# Mutating an antibody Fv against a cupin domain-containing protein

The target was a cupin domain-containing protein from Gammaproteobacteria.

Target sequence (residues written without a prefix): MCSPPSRDLPAATSPHRETLLRSGCAWNGSLYLGYPLGQPQLTVQRLSLAAHERLDWQVHPMPSALYVLKGELRLETRDGAQSTRVLEGEAAGCLMNIIHRLIAGAEPVEALLFHAGVEGMPVGLGERGEMPDA

Starting Fv (heavy chain H: and light chain L:, each numbered sequentially): VH: EVQLVESGGGLVQPGGSLRLSCAASGFTSRLIIMNWVRQAPGKGLEWVGQIIVILTVVTTHYAESVKGRFTISRDDSKNSLYLQMNSLKTEDTAVYYCARESATSMEIDYWGQGTTVTVSS VL: DIVMTQTPLSLSVTPGQPASISCKSSQSLADSDGYMYVNWVLQKPGQSPQRLIYETSNRASGVPDRFSGSGSGTDFTLKISRVEAEDVGVYYCMQLSGGITFGQGTKLEIK

Backbone model:
Amino acid sequence: MCSPPSRDLPAATSPHRETLLRSGCAWNGSLYLGYPLGQPQLTVQRLSLAAHERLDWQVHPMPSALYVLKGELRLETRDGAQSTRVLEGEAAGCLMNIIHRLIAGAEPVEALLFHAGVEGMPVGLGERGEMPDA
Amino acid sequence: EVQLVESGGGLVQPGGSLRLSCAASGFTSRLIIMNWVRQAPGKGLEWVGQIIVILTVVTTHYAESVKGRFTISRDDSKNSLYLQMNSLKTEDTAVYYCARESATSMEIDYWGQGTTVTVSS
Amino acid sequence: DIVMTQTPLSLSVTPGQPASISCKSSQSLADSDGYMYVNWVLQKPGQSPQRLIYETSNRASGVPDRFSGSGSGTDFTLKISRVEAEDVGVYYCMQLSGGITFGQGTKLEIK
């Protein structure tokens, strides 16, 4: 059973580590069934969206995470059955092998995405081919 | 240009099996969403099932009326879609269309010409 | 399942006159941002379906501007401002907001 992180995380002290995400599941409760096999290739992307901007539907073929630096993201599945919000300062497990999209709220969004992939595997797939890696 | 061509329809007795093919061309996306839709004689359109292909990962969904009897599959090497129909019933008699679904515009943007399946004694 | 109910099921129109077809869903189709994924397709006699309208109101490429779509929530409408002989066929609404389901179809004939 997977649950989202608590909003009541403690205030920072120095030196300090704060766990923002520890999960074997995506935000919708789906289990990550394993890392892809192959030579590891980690990708960290910075995502910038204008207010109300919607990305095209996409899929990640590997476990991924996101962290919202500014603004607020809505995540939703293509079938419309599940959605969640990720607030500024929060992290979430991204969907693996499930078509979804990201939607910025009323303010512009800055976020980091982390993908635990392998060489030769695109980090995102869309209808028009592979999503840009930046 | 996108083209979809169905084949494999025919006459079959109740309880029999038939395999339909959909030859697809004109697109090379590694994220593919395809649907089967049928139309019984003199009736409206009915969704049958869907296949979603994400690189090598395949997901299928089916209408309740065909679950357990119909299977959608793909041949990676031929860019072809199949509908395997088992335990056929007279109510499965229809023209069967394959249709491409666009994730970007949320529509069925291309339809094939259809292939006719007749299930009768 | 989301049920799509079309009215009327049959329509006979004098050429040059307007036509209107209604489609009602069993639940709201608006997503979190108010987008509604309702399509209209036309099946001309002896042909496979062809797209007319997507996302409630956008005309597909090559569709004449006498066709228009509108709606919100559960109520959707296809209008033809001036019916022509080539418009005969069966019109279906369909939704992609939660699975895929079709209306029953509306047969348009010329008087």

Every structure and effect described here was predicted, and nothing was measured.

## 1. H:A103W

The first design replaced an alanine in CDR-H3, whose backbone hydrogen-bonded to E127, with tryptophan. Predicted affinity rose, and this design became the template for further mutations.

The tryptophan kept that bond, added hydrogen bonding to W57 and E127, and lay against W57, Q58, V59, R78, I99, G126 and E127. Covering surface beyond the reach of alanine probably outweighed the loss of CDR-H1 contacts with P122 and G126.

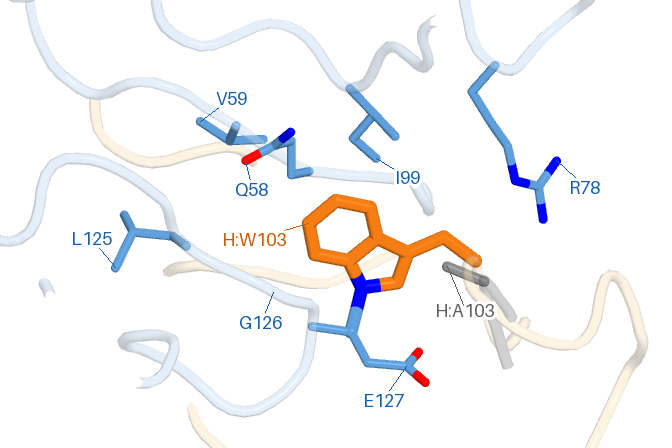
H:A103W is shown with the old side chain in gray, the new one in orange, and target residues including V59, R78, I99 and E127 in blue. Only one of the repeated predictions is pictured each time, with dashes for its possible hydrogen bonds; some don't hold up in repeat predictions, and the text doesn't count them.

## 2. H:S102D

The neighboring serine, which hydrogen-bonded to E127 and through its backbone to R78, became aspartate. Predicted affinity fell sharply, so the template was kept.

The complex could not be modelled reliably. A likely cause was that a hydroxyl able to donate a hydrogen bond to E127 had given way to a negative charge that would repel it.

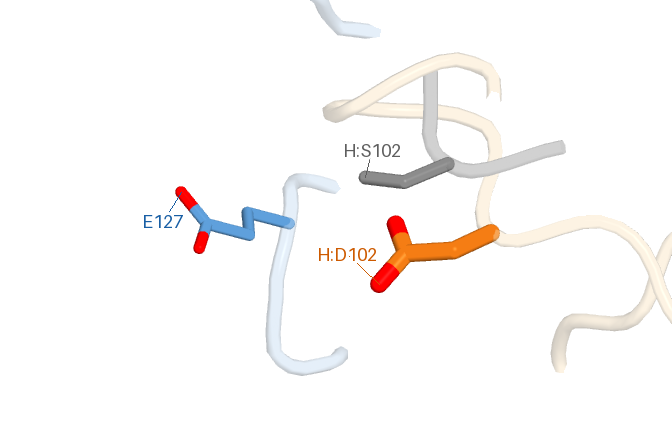
H:S102D is shown beside target residue E127.

## 3. H:S102W

The same serine, with its bonds to R78 and E127, was next changed to tryptophan. This was predicted to diminish binding greatly, and the serine stayed.

No dependable binding arrangement emerged. Since tryptophan is neutral, repulsion could not explain both results here. The position seemed to need a small side chain compatible with E127.

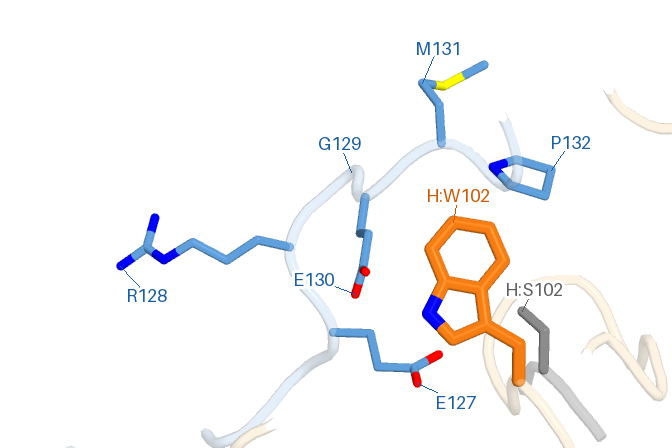
H:S102W is shown with the target stretch from E127 to P132.

## 4. H:T104V

In CDR-H3, H:T104 both touched E127 and hydrogen-bonded to it. Substituting valine, similar in shape but lacking the hydroxyl, left predicted affinity about level, and the template did not change.

Valine still rested against E127 without the side-chain bond. That bond apparently contributed little, as can happen when water is an equally good partner.

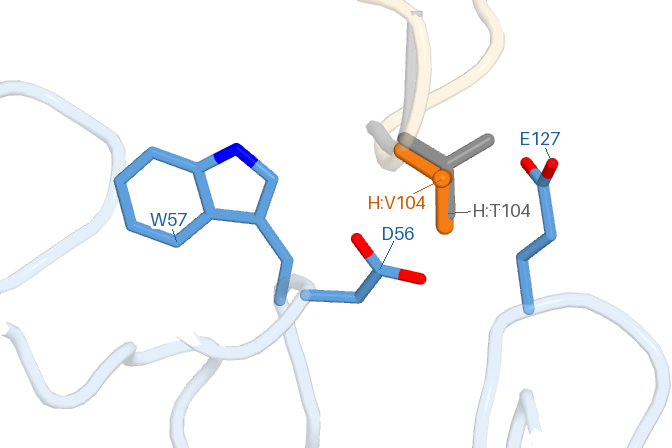
H:T104V is shown near target residues D56, W57 and E127.

## 5. H:L55D

Aspartate replaced a CDR-H2 leucine that sat against P61, N97 and L125. A large fall in predicted affinity followed, and the mutation was dropped.

The Fv could not be placed on the target with confidence. Proline and leucine offer a nonpolar surface, which would presumably do little to repay a carboxylate for shedding its water.

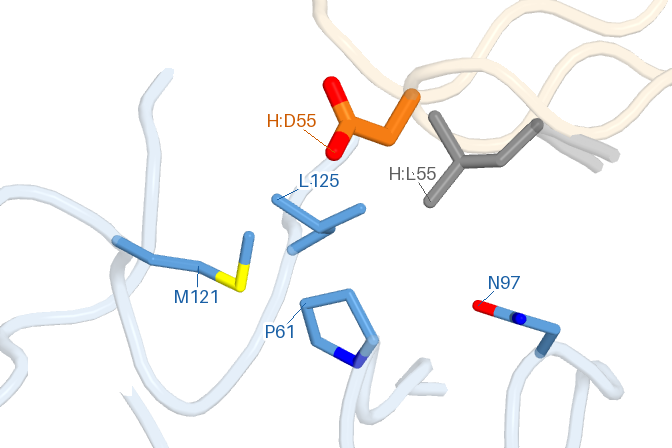
H:L55D is shown among target residues P61, N97, M121 and L125.

## 6. H:L55F

Phenylalanine then took the place of that leucine beside P61, N97 and L125. Predicted affinity fell, though less than with aspartate, and leucine was retained.

The modelled complex was too uncertain to supply contacts. Nonpolar character alone did not appear sufficient, perhaps because a broad, rigid ring fitted this patch less well than a branched chain.

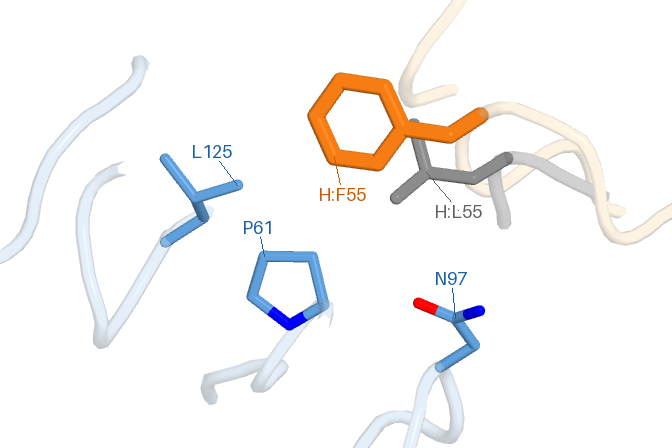
H:L55F is shown with target residues P61, N97 and L125.

## 7. H:W103V

The tryptophan from design 1, spread across W57, R78, I99, E127 and their neighbors, was exchanged for valine. The mutation was predicted to boost binding and gave the new template.

Valine touched W57 and E127, and its backbone hydrogen-bonded to R78 and E127. H:S29 gained a bond to the E127 backbone and H:L31 met V59 and I99, although H:I54 and H:T104 lost some packing. A compact nonpolar residue may have let the surrounding loops settle better, even while covering less surface itself.

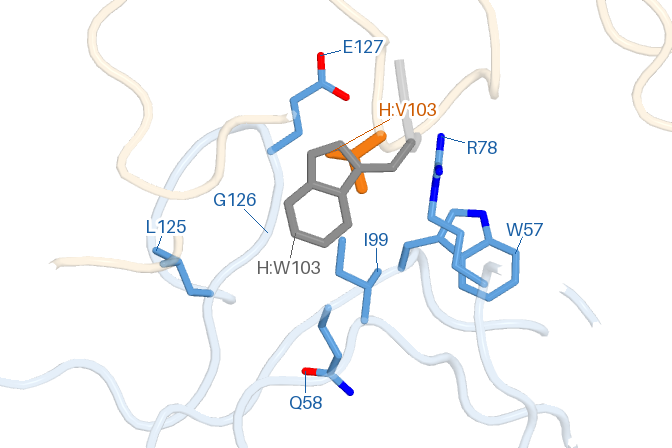
H:W103V is shown with target residues including W57, R78, I99 and E127.

## 8. H:L55R

In this template H:L55 contacted P61, M121 and L125. Changing it to arginine was predicted to diminish binding, so the change was set aside.

Arginine reached the same residues, but H:L31 lost contact with L125 and H:T104 lost a hydrogen bond to E127. As with aspartate, charge probably suited this nonpolar patch poorly, though arginine's long hydrocarbon stem could partly mimic leucine.

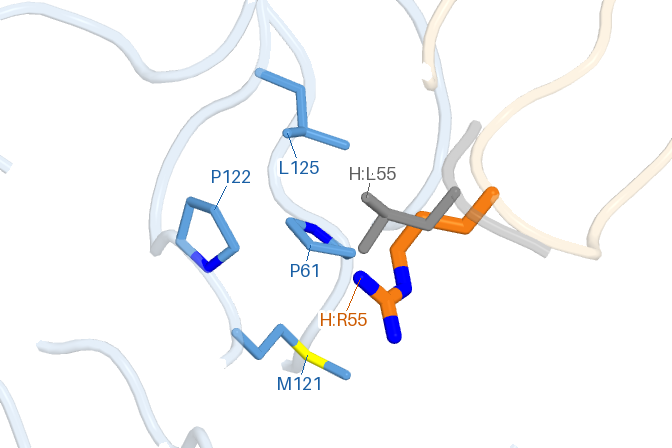
H:L55R is shown against target residues P61, M121, P122 and L125.

## 9. H:V103R

Arginine was also tried in place of H:V103, which touched W57 and E127 and made backbone bonds to R78 and E127. Predicted affinity fell steeply, and valine remained.

There was no trustworthy structure to inspect. Although E127 offered an opposite charge, R78 was also close, and a long cation may have been hard to accommodate between it and W57.

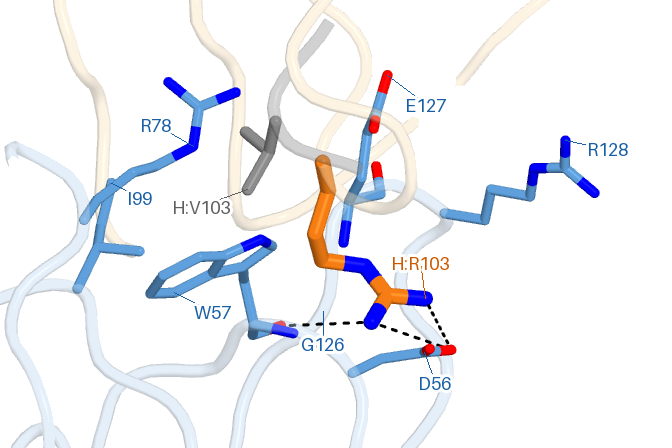
H:V103R is shown with target residues including W57, R78, E127 and R128.

## 10. H:V57K

A CDR-H2 valine that leaned on N97 became lysine. Predicted affinity fell, leaving the template as it was.

Lysine still touched N97, while nearby H:L55 lost contact with M121. The new charge formed no salt bridge and may have disturbed the loop's fit.

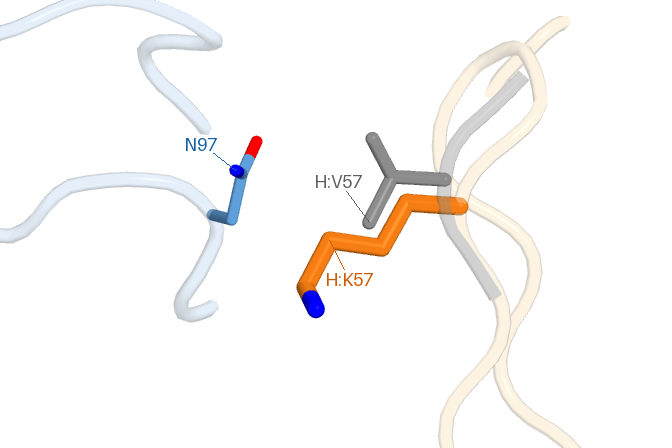
H:V57K is shown next to target residue N97.

## 11. L:S97K

In CDR-L3, lysine replaced a serine that only grazed D79 and G80. Predicted binding was essentially unchanged, and the mutation was not carried forward.

Lysine merely brushed D79, without a salt bridge. Elsewhere, H:L55 gained contact with P122 and L:Y37 lost its bond to R101. Having an opposite charge nearby seemed to offer little at this fringe of the interface.

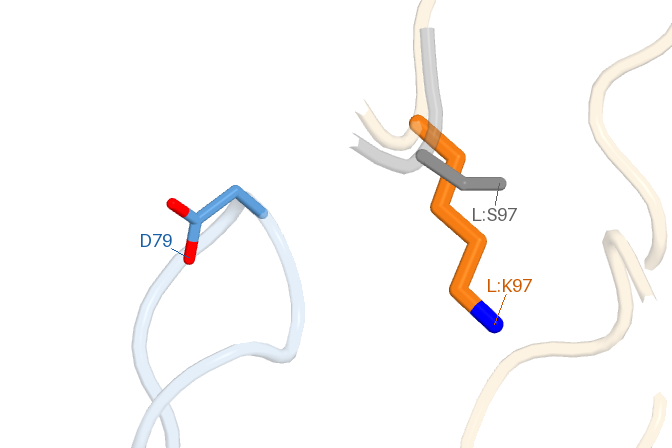
L:S97K is shown near target residue D79.

## 12. L:D31Y

In CDR-L1, L:D31 formed a salt bridge with R101 but also lay near the negative charge of E76. With tyrosine there, predicted affinity rose, and the design became the template.

The tyrosine lay along W57, R78, D79 and G80 and hydrogen-bonded to the backbones of R78 and D79, while L:D33 took over the salt bridge to R101. Added packing and relief of repulsion plausibly outweighed the losses, namely the bonds from H:S29 and H:T104 to E127 and the contact of H:V103 with W57.

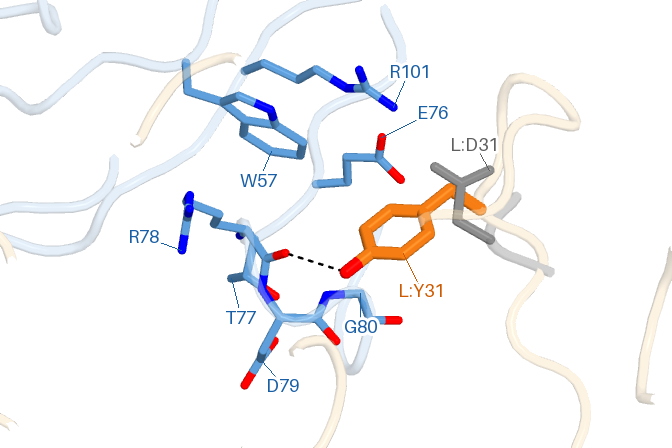
L:D31Y is shown with target residues including W57, E76, R78, D79, G80 and R101.

## 13. H:E101Q

The CDR-H3 glutamate that formed a salt bridge with R78 was changed to glutamine. This was predicted to diminish binding, and glutamate was kept.

Glutamine made only glancing contact with R78, and new hydrogen bonds from H:T104 and L:Y37 did not compensate. Because glutamate and glutamine are nearly the same size, the lost charge was the likeliest cause.

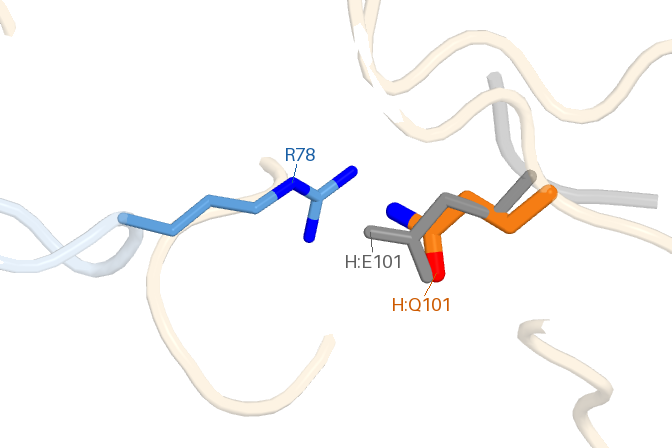
H:E101Q is shown beside target residue R78.

## 14. L:L96A

Alanine replaced a CDR-L3 leucine that had no consistent contact with the target. Predicted affinity rose, and the mutation was kept.

Alanine scarcely reached R78. L:Y37 gained a hydrogen bond to W57, L:Y35 lost contact with R54, and H:D109 came near the like-charged E127. These contacts did not clearly explain the gain, which may have been indirect.

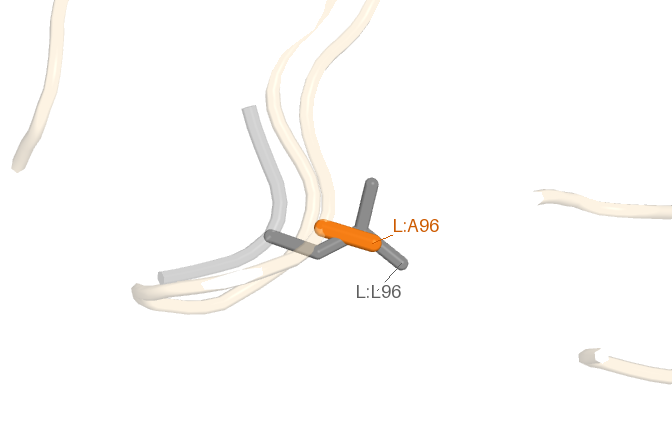
L:L96A is shown with no target residue close enough to draw.

## What the target favored

Design 14 was the best overall, with predicted binding far above that of the start and a confidently modelled interface. It carried H:A103V, L:D31Y and L:L96A.

Final sequence: VH: EVQLVESGGGLVQPGGSLRLSCAASGFTSRLIIMNWVRQAPGKGLEWVGQIIVILTVVTTHYAESVKGRFTISRDDSKNSLYLQMNSLKTEDTAVYYCARESVTSMEIDYWGQGTTVTVSS VL: DIVMTQTPLSLSVTPGQPASISCKSSQSLAYSDGYMYVNWVLQKPGQSPQRLIYETSNRASGVPDRFSGSGSGTDFTLKISRVEAEDVGVYYCMQASGGITFGQGTKLEIK

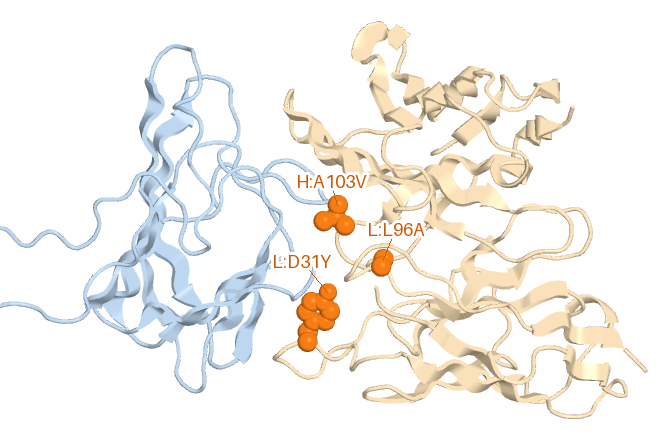
The whole final complex is shown with the target in pale blue, the binder in pale orange, and side chains differing from the start as orange spheres.

The predictions favored a CDR-H3 that engaged both R78 and E127, with a negative charge at H:101, a small hydrogen-bond donor at H:102 and a compact nonpolar residue at H:103. The hydroxyl at H:104 appeared dispensable. In CDR-H2, they preferred leucine at H:55 against P61, M121 and L125, and valine over lysine at H:57. H:L31, H:I54 and H:M106 supplied further packing but were never varied.

On the light chain, the predictions favored tyrosine at L:31, reaching W57 and the R78 backbone, and a small residue at L:96. The unmutated L:S32, L:D33 and L:Y37 provided polar contacts around E76, R54 and R101.

The changes to avoid, by these predictions, were charge at H:55, a long cation at H:57 or H:103, an aromatic ring at H:55, an acidic or bulky residue at H:102, and loss of the charge facing R78.